# Substitutions in a minibinder against an S1 motif protein

The target was an S1 motif domain-containing protein from Micromonosporaceae.

Target sequence: MSGADELTEARRRFPRGDRVRGRVSAVPWGPGRTGLFVDLGAEPDGFVDVLHLPEDANQWPPVGREGVFEVLHHRPGQVRLFPLDAGMRAKRYRVSNWSGEEWAAATARYPVGSLVTGVVTGVFPSDRSYGVRFDDVTSSVEYDGAPPVVGHVGSYTVTRHLEWTRQLLVRPSS

Starting minibinder: SEELVDKVLKGKDKKTVKKLKKLYRKAAKYPGKNQKKYAKAKLKFYDIAVKQYVPYQFIELVFDPILFGY

Predicted starting complex, target first:
């Protein structure tokens, strides 16, 4: 299976923004370094980056610890995860920089189902994603076919609010 | 690569881009030699870039080839 096929399968099995249960399967570099792997009960394996884990290495979960995770995004053959269990995640770092008040304002301004006019800021073939900016917000968009070119202006629908990671997900409106 | 760093940081303040490229170079030196120093440089990069509202997913694109051999 090619890297492109592996990416498509990872996205299908573990859609971005979904909650998944998993078990820590390996901490191969040791606590406080790089990250850890999670068995999701099906391929592909999950990975939690050190950014989303406690700064104190003594607080990292051991192999065998079960937890609930949010799917952040995908690499070929890998699911990138954010731990939802308070005892497993970093307290000082978030996926986004919005405060609680800024997030509340953003979700009110961009309700699910609403339309935004966005401009493509960058295209990244390695994980088949591109950035879309609308106002001061940048969101990432997954693609499978031909991506838009940088600078393309288009209409996007807000599809999800991810409350734990404070992300606005969008997709092209057509 | 530093070209990918520039793409991910397009439109950001020049001083911030210079600082982040410095952290990227530090992280690039260490992944096979010292995973703790790699992680530290990567954490600093992420902290600054996320504060500039760069989507974390694109920040990871910068580091994944260093770590995973893409």
């Amino acid at each position: 299976m090619s890297g492109a096929d592996e990416l498509t399968e990872a996205r299908r099995r573990f859609p971005r923004g979904d909650r998944v249960r998993g078990r820590v399967s390996a901490v191969p570099w040791g606590p406080g370094r790089t990250g850890l792997f999670v068995d999701l009960g099906a391929e592909p394996d999950g990975f939690v980056d050190v950014l989303h884990l406690p700064e104190d290495a003594n607080q990292w979960p051991p192999v065998g610890r079960e937890g609930v995770f949010e799917v952040l995004h995908h690499r070929p053959g890998q699911v990138r995860l954010f731990p939802l269990d308070a005892g497993m995640r970093a307290k000082r770092y978030r996926v986004s920089n919005w405060s609680g008040e800024e997030w509340a304002a953003a979700t009110a301004r961009y309700p699910v189902g609403s339309l935004v006019t966005g401009v493509v800021t960058g295209v990244f073939p390695s994980d088949r994603s591109y950035g879309v900016r609308f106002d001061d917000v940048t969101s990432s968009v997954e693609y499978d076919g031909a991506p838009p070119v940088v600078g393309h202006v288009g209409s996007y629908t807000v599809t999800r609010h991810l409350e734990w990671t404070r992300q606005l997900l969008v997709r092209p409106s057509s | 690569s530093e070209e990918l760093v520039d793409k991910v940081l397009k439109g950001k303040d020049k001083k911030t881009v210079k600082k982040l490229k410095k952290l990227y170079r530090k992280a690039a030196k260490y992944p096979g030699k010292n995973q703790k120093k790699y992680a530290k440089a990567k954490l600093k990069f992420y902290d600054i870039a996320v504060k500039q509202y760069v989507p974390y997913q694109f920040i990871e694109l910068v580091f994944d080839p260093i770590l995973f051999g893409y």

All structures and outcomes here were predicted computationally, and none has been tested by experiment.

## Q35E

Q35E, in the binder's third helix, left predicted binding about the same. Like the glutamine, the glutamate lay against target R33, and it added a hydrogen bond to target T34. Its charge produced no salt bridge with the arginine, however, and binder D47 lost its bridge to target R92. The starting sequence remained the working design.

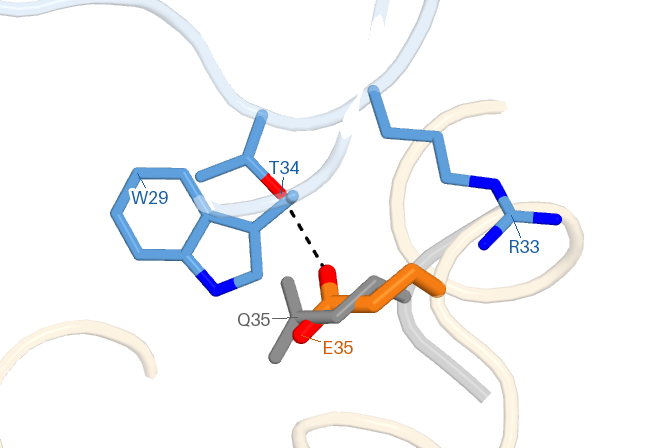
Q35E near target W29, R33 and T34, with the old side chain in gray, the new one in orange and target residues in blue. Dashes in these pictures mark polar contacts in a single prediction; the text follows the consensus of the predictions, so the two can differ.

## L4I/Q35N

The L4I/Q35N variant ranked level with the working design and was set aside. In helix 1, isoleucine met target F124 as leucine had. The shorter asparagine only grazed target R33, and binder K51 lost contact with target N97, suggesting that neither contact was critical.

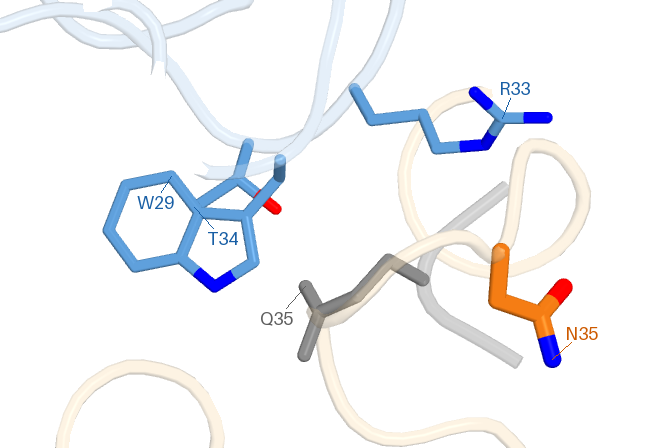
Q35N beside target W29, R33 and T34.

## K51Y/Y56H

Predicted binding was essentially unchanged by K51Y/Y56H, so neither substitution was kept. At position 51, a backbone hydrogen bond to target N97 replaced the lysine's packing there. In helix 4, histidine retained the tyrosine's contacts with target L72 and V95, but gave up target H73 and the hydrogen bond to the L72 backbone. A smaller ring seemed adequate, at least in this pairing.

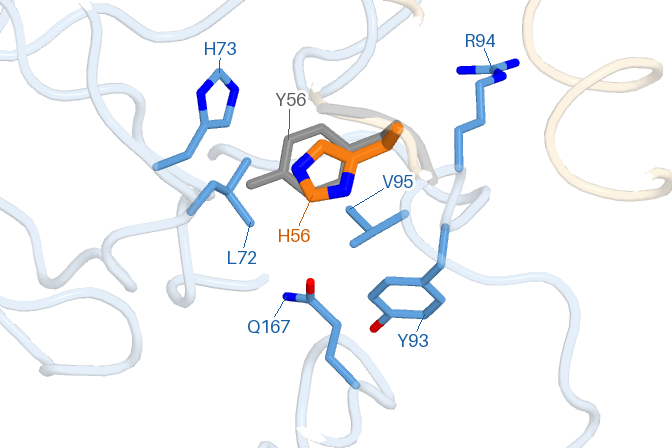
Y56H among target L72, H73, Y93, R94, V95 and Q167.

## L43I

L43I, in helix 3, made no real difference to the ranking and was dropped. Leucine had rested on target L51, whereas isoleucine, which branches closer to the backbone, only brushed target V50 and L51. The looser fit was apparently tolerated.

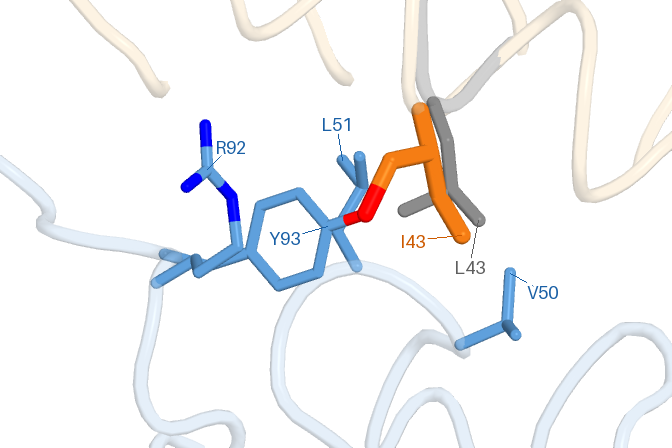
L43I with target V50, L51, R92 and Y93.

## V50L

V50L gave a better predicted binder. Near the end of helix 3, valine had touched target S96 and N97, while leucine settled against R94 and V95 in the same target loop. Leucine reaches farther and generally suits a helix better than valine, and either property may have helped. This variant became the working design.

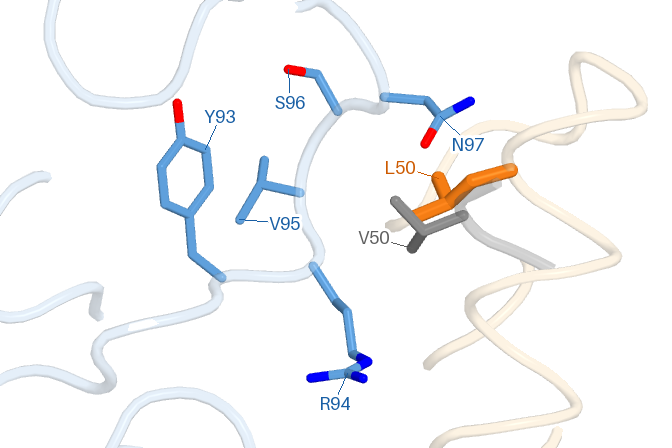
V50L alongside target Y93, R94, V95, S96 and N97.

## Q57N/Y70L

With Q57N/Y70L, predicted binding stayed about where it was. In helix 4, asparagine preserved the glutamine's contact with target H73 and its hydrogen bonds to target D127 and S140, and also bonded to S129. Either amide appeared to fit this polar patch. At the binder's C terminus, a backbone hydrogen bond to target T34 disappeared with the change to leucine. The pair was not carried forward.

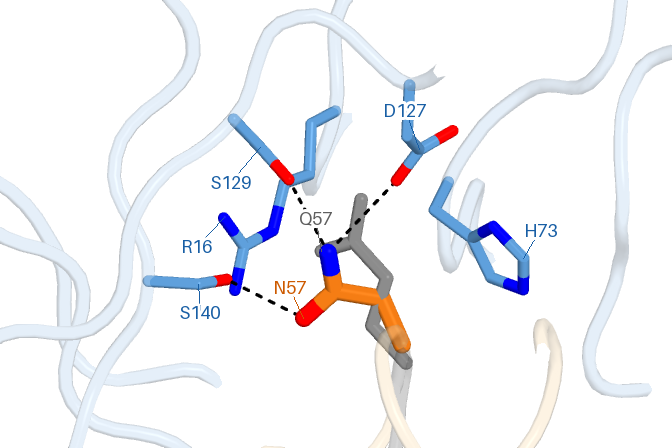
Q57N surrounded by target R16, H73, D127, S129 and S140.

## Y56T/D64Y

Y56T/D64Y, both in helix 4, reduced predicted binding and was discarded. Threonine kept contact with target V95 and hydrogen-bonded to the target R94 backbone, but lacked the ring that had lain against L72 and H73. At position 64, tyrosine leaned on target R75 and Q78, where aspartate had formed salt bridges with R75 and R80. Lost ring packing and lost charge pairing were both plausible causes, and this variant could not separate them.

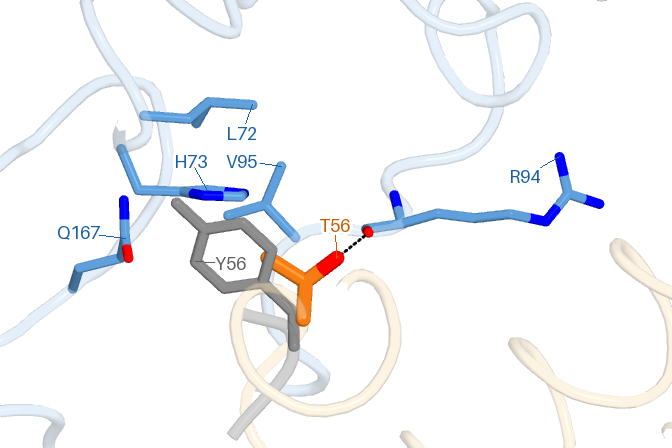
Y56T near target L72, H73, R94, V95 and Q167.

## D47Y/L61K

The D47Y/L61K variant was predicted to bind more weakly. In helix 3, tyrosine traded the aspartate's salt bridges with target R92 and R94 for packing against R92 and Y93 and a hydrogen bond to target E55. In helix 4, lysine kept the leucine's contacts with target F124 and D127, adding a salt bridge to D127 and a hydrogen bond to S129. Binder Q57, meanwhile, lost its own bond to D127. Placing a charge beside the F124 ring may have cost more than it returned, though either substitution could have been responsible. Neither was kept.

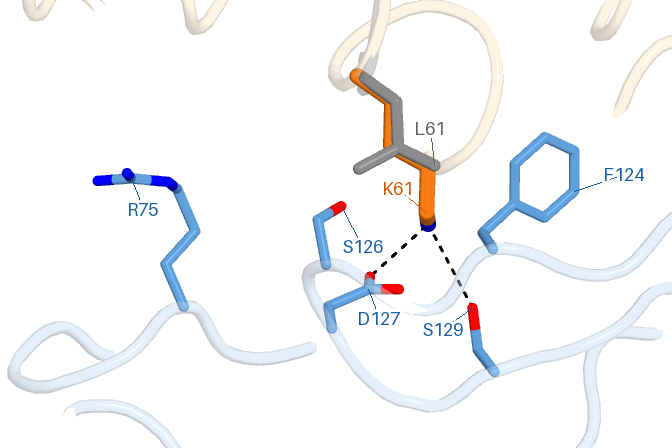
L61K with target R75, F124, S126, D127 and S129.

## K7G/E60I

K7G/E60I ranked far lower than the working design and was rejected. Glycine removed the lysine's contact with target F124 and its hydrogen bond to the target V123 backbone, and may also have loosened helix 1. In helix 4, isoleucine still touched target H73 but could reproduce neither the glutamate's hydrogen bond to it nor the salt bridge to target R80. Losses at both sites could have contributed.

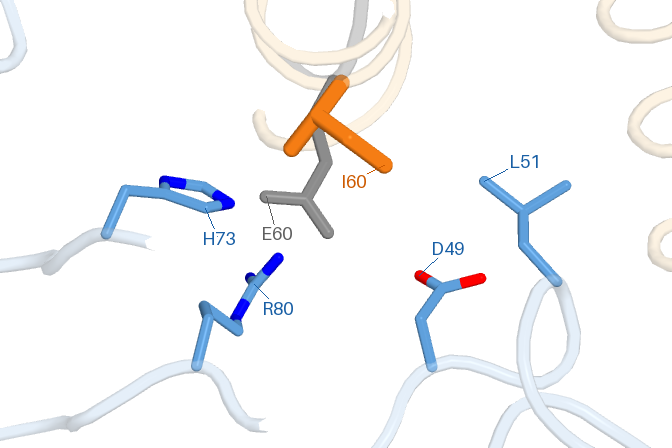
E60I near target D49, L51, H73 and R80.

## D47W/G69H

D47W/G69H had little effect on predicted binding, and the working design stood. Tryptophan only skimmed target R92 and N97, forfeiting the aspartate's salt bridges to target R92 and R94. Near the binder's C terminus, histidine found no lasting partner where glycine had lightly touched target T34. The bridges from position 47 thus seemed dispensable, although new contacts elsewhere, including binder F68 against target W29, may have compensated.

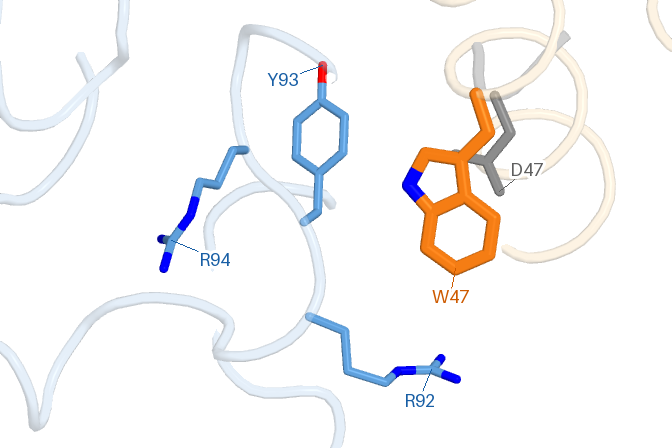
D47W beside target R92, Y93 and R94.

## L61Q

On its own, L61Q made a poorer predicted binder and was not retained. Glutamine stayed against target F124 and formed hydrogen bonds to target S126 and D127, so the contacts alone did not explain the decline. One interpretation, consistent with the earlier lysine variant, was that the F124 ring favored a nonpolar neighbor. Polar groups must shed water to enter an interface, and new hydrogen bonds do not always repay that cost.

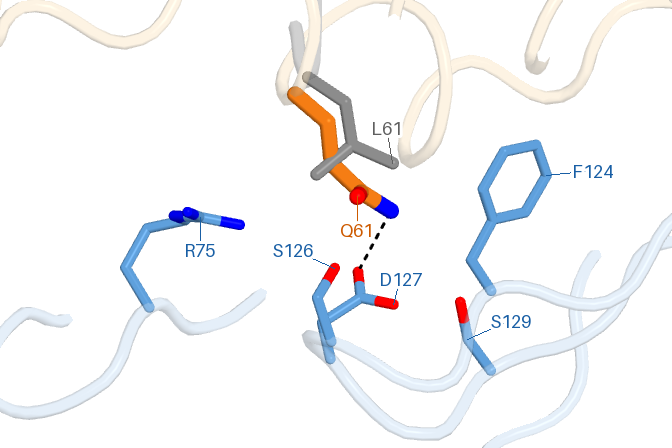
L61Q among target R75, F124, S126, D127 and S129.

## A39R

Predicted binding improved with A39R. The alanine in helix 3 had made no consistent contact, whereas arginine hydrogen-bonded to the backbone of target V50 and L53 and lay along target L51 and E55. Its length and hydrogen bond donors probably let it engage a surface beyond alanine's reach. Binder Q35 and Y38 also gained contacts, while some at binder K7, P55 and F58 slipped away. A39R joined V50L in the working design.

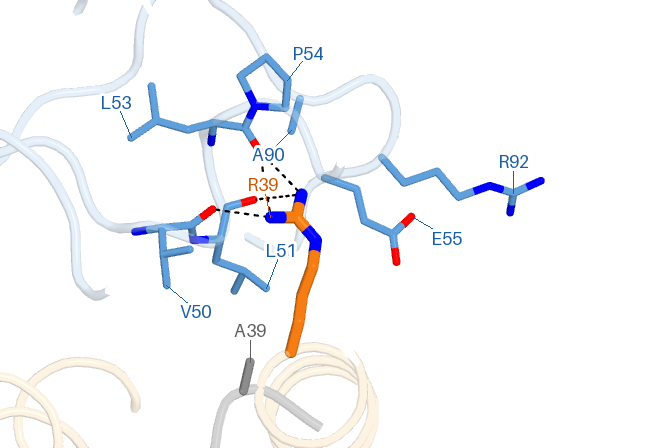
A39R with target V50, L51, L53, P54, E55, A90 and R92.

## L43Y

L43Y ranked about the same as the working design and was left out. Tyrosine kept the leucine's contacts with target L51 and R94 and extended to R92 and Y93. Since neither this broader contact nor isoleucine's lighter one moved the ranking, position 43 appeared permissive about side chain shape.

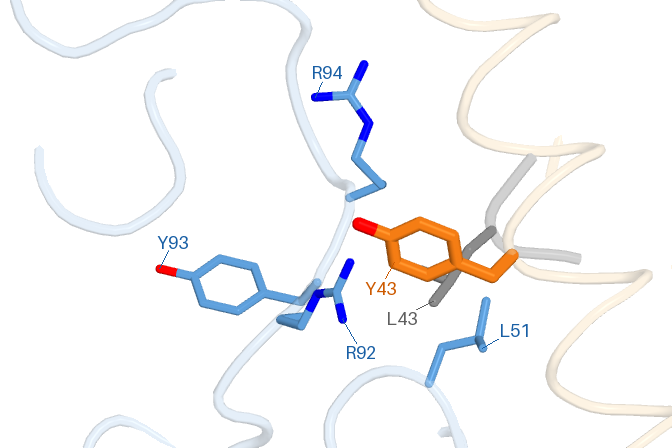
L43Y next to target L51, R92, Y93 and R94.

## R39N/E60L

R39N/E60L sharply reduced predicted binding and was discarded. Asparagine hydrogen-bonded to the backbone of target G32 but abandoned the arginine's contacts with target V50, L51, L53 and E55. Leucine at position 60 lay against target H73 and R80 without the glutamate's hydrogen bond or salt bridge. As with isoleucine, a nonpolar residue here accompanied a large drop, but a second substitution again obscured its share.

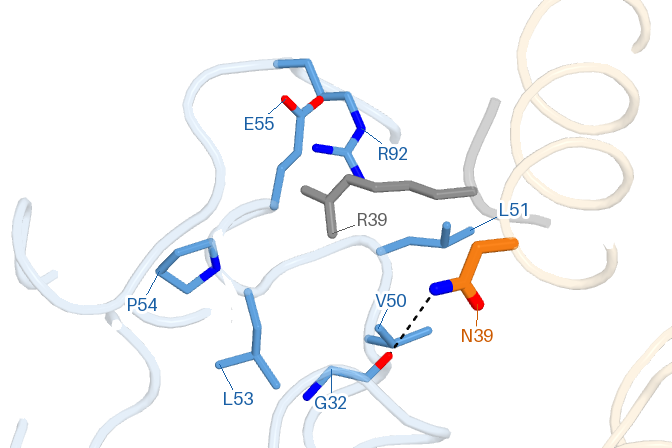
R39N near target G32, V50, L51, L53, P54, E55 and R92.

## E60H

The single substitution E60H was predicted to bind more weakly, so the glutamate stayed. Histidine remained against target H73 but lost the hydrogen bond to it and the salt bridge to target R80. It also removed a close approach of like charges with target D49, which evidently was not enough to compensate. This pointed more directly to the value of an acid at position 60.

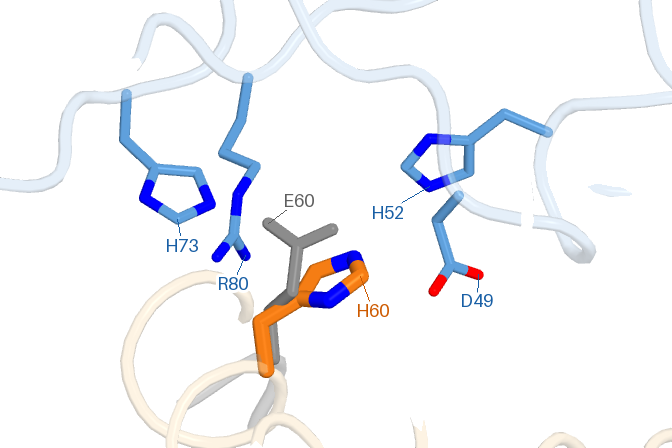
E60H with target D49, H52, H73 and R80.

## P31V/E60D

The P31V/E60D variant was predicted to bind more tightly. Aspartate, one methylene shorter than glutamate, kept the hydrogen bond to target H73 and the salt bridge to target R80 without crowding the negative charge of target D49. Position 31, in a binder loop, had no persistent target contact as either proline or valine. Nearby, however, binder G32 gained a backbone hydrogen bond to target R33, binder Q35 bonded to the target G32 backbone, and binder R39 formed a salt bridge with target E55. Reduced repulsion, a rearranged loop or both could have explained the gain. Both substitutions entered the working design.

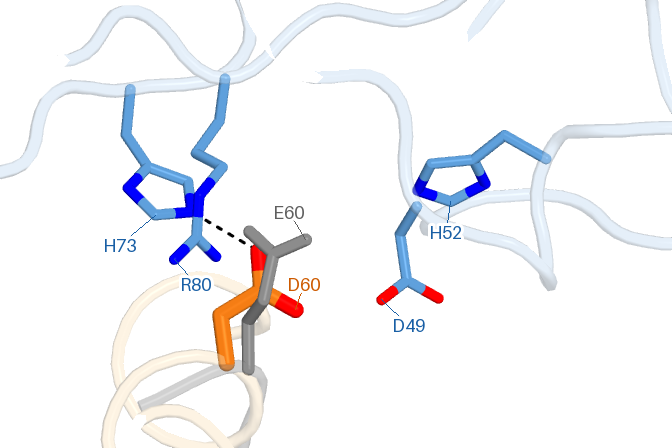
E60D beside target D49, H52, H73 and R80.

## L67H

L67H, late in helix 4, left predicted binding effectively unchanged and was not adopted. Histidine lost the leucine's contact with target F47, and binder F68 also came away from that ring. Binder P65 instead met target F47 and T34, suggesting that this end of the binder could settle in more than one way.

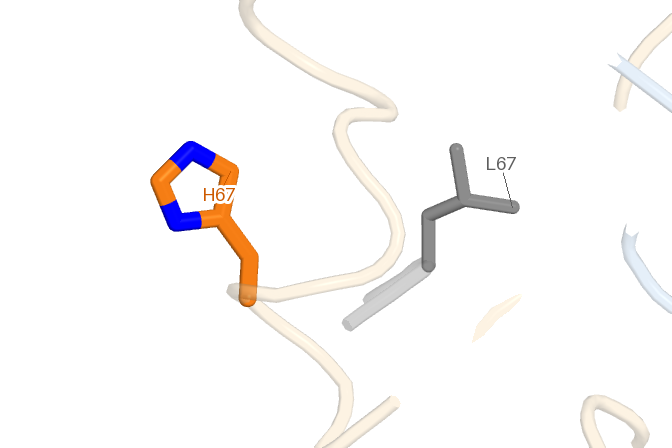
L67H with the old binder laid onto the new pose, and no target residue close enough to be drawn.

## The final design

The best design combined P31V/A39R/V50L/E60D. It ranked far higher than the starting sequence, and its interface was predicted with confidence.

Final sequence: SEELVDKVLKGKDKKTVKKLKKLYRKAAKYVGKNQKKYRKAKLKFYDIALKQYVPYQFIDLVFDPILFGY

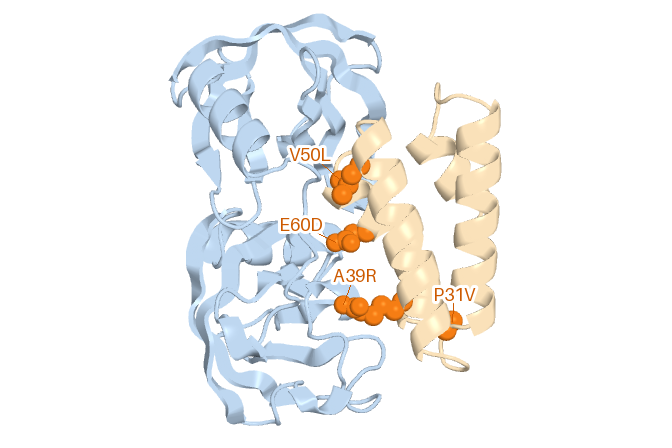
The final complex, with the target in pale blue, the binder in pale orange and side chains that differ from the start as orange spheres.

## What this target wants from a binder

Along binder helix 4, the predictions favored an acid at position 60 facing target H73 and R80, with the shorter aspartate in the best design avoiding target D49. Binder D64 paired with target R75 and R80, though its contribution was never isolated. Nonpolar leucine was preferred at position 61, joining binder K7, V8 and F58 around target F124. Variants with either amide at 57, or either tyrosine or histidine at 56, held their rank.

Along helix 3, the predictions favored arginine at 39, reaching the target L53 backbone and E55, and leucine at 50, against the target loop from R94 to N97. Binder positions 35, 43 and 67 accepted the replacements tried with little effect.

The changes to avoid were loss of the acid at 60 and a polar side chain at 61, even one that added hydrogen bonds. Removing the ring at 56 together with the acid at 64 also reduced predicted binding.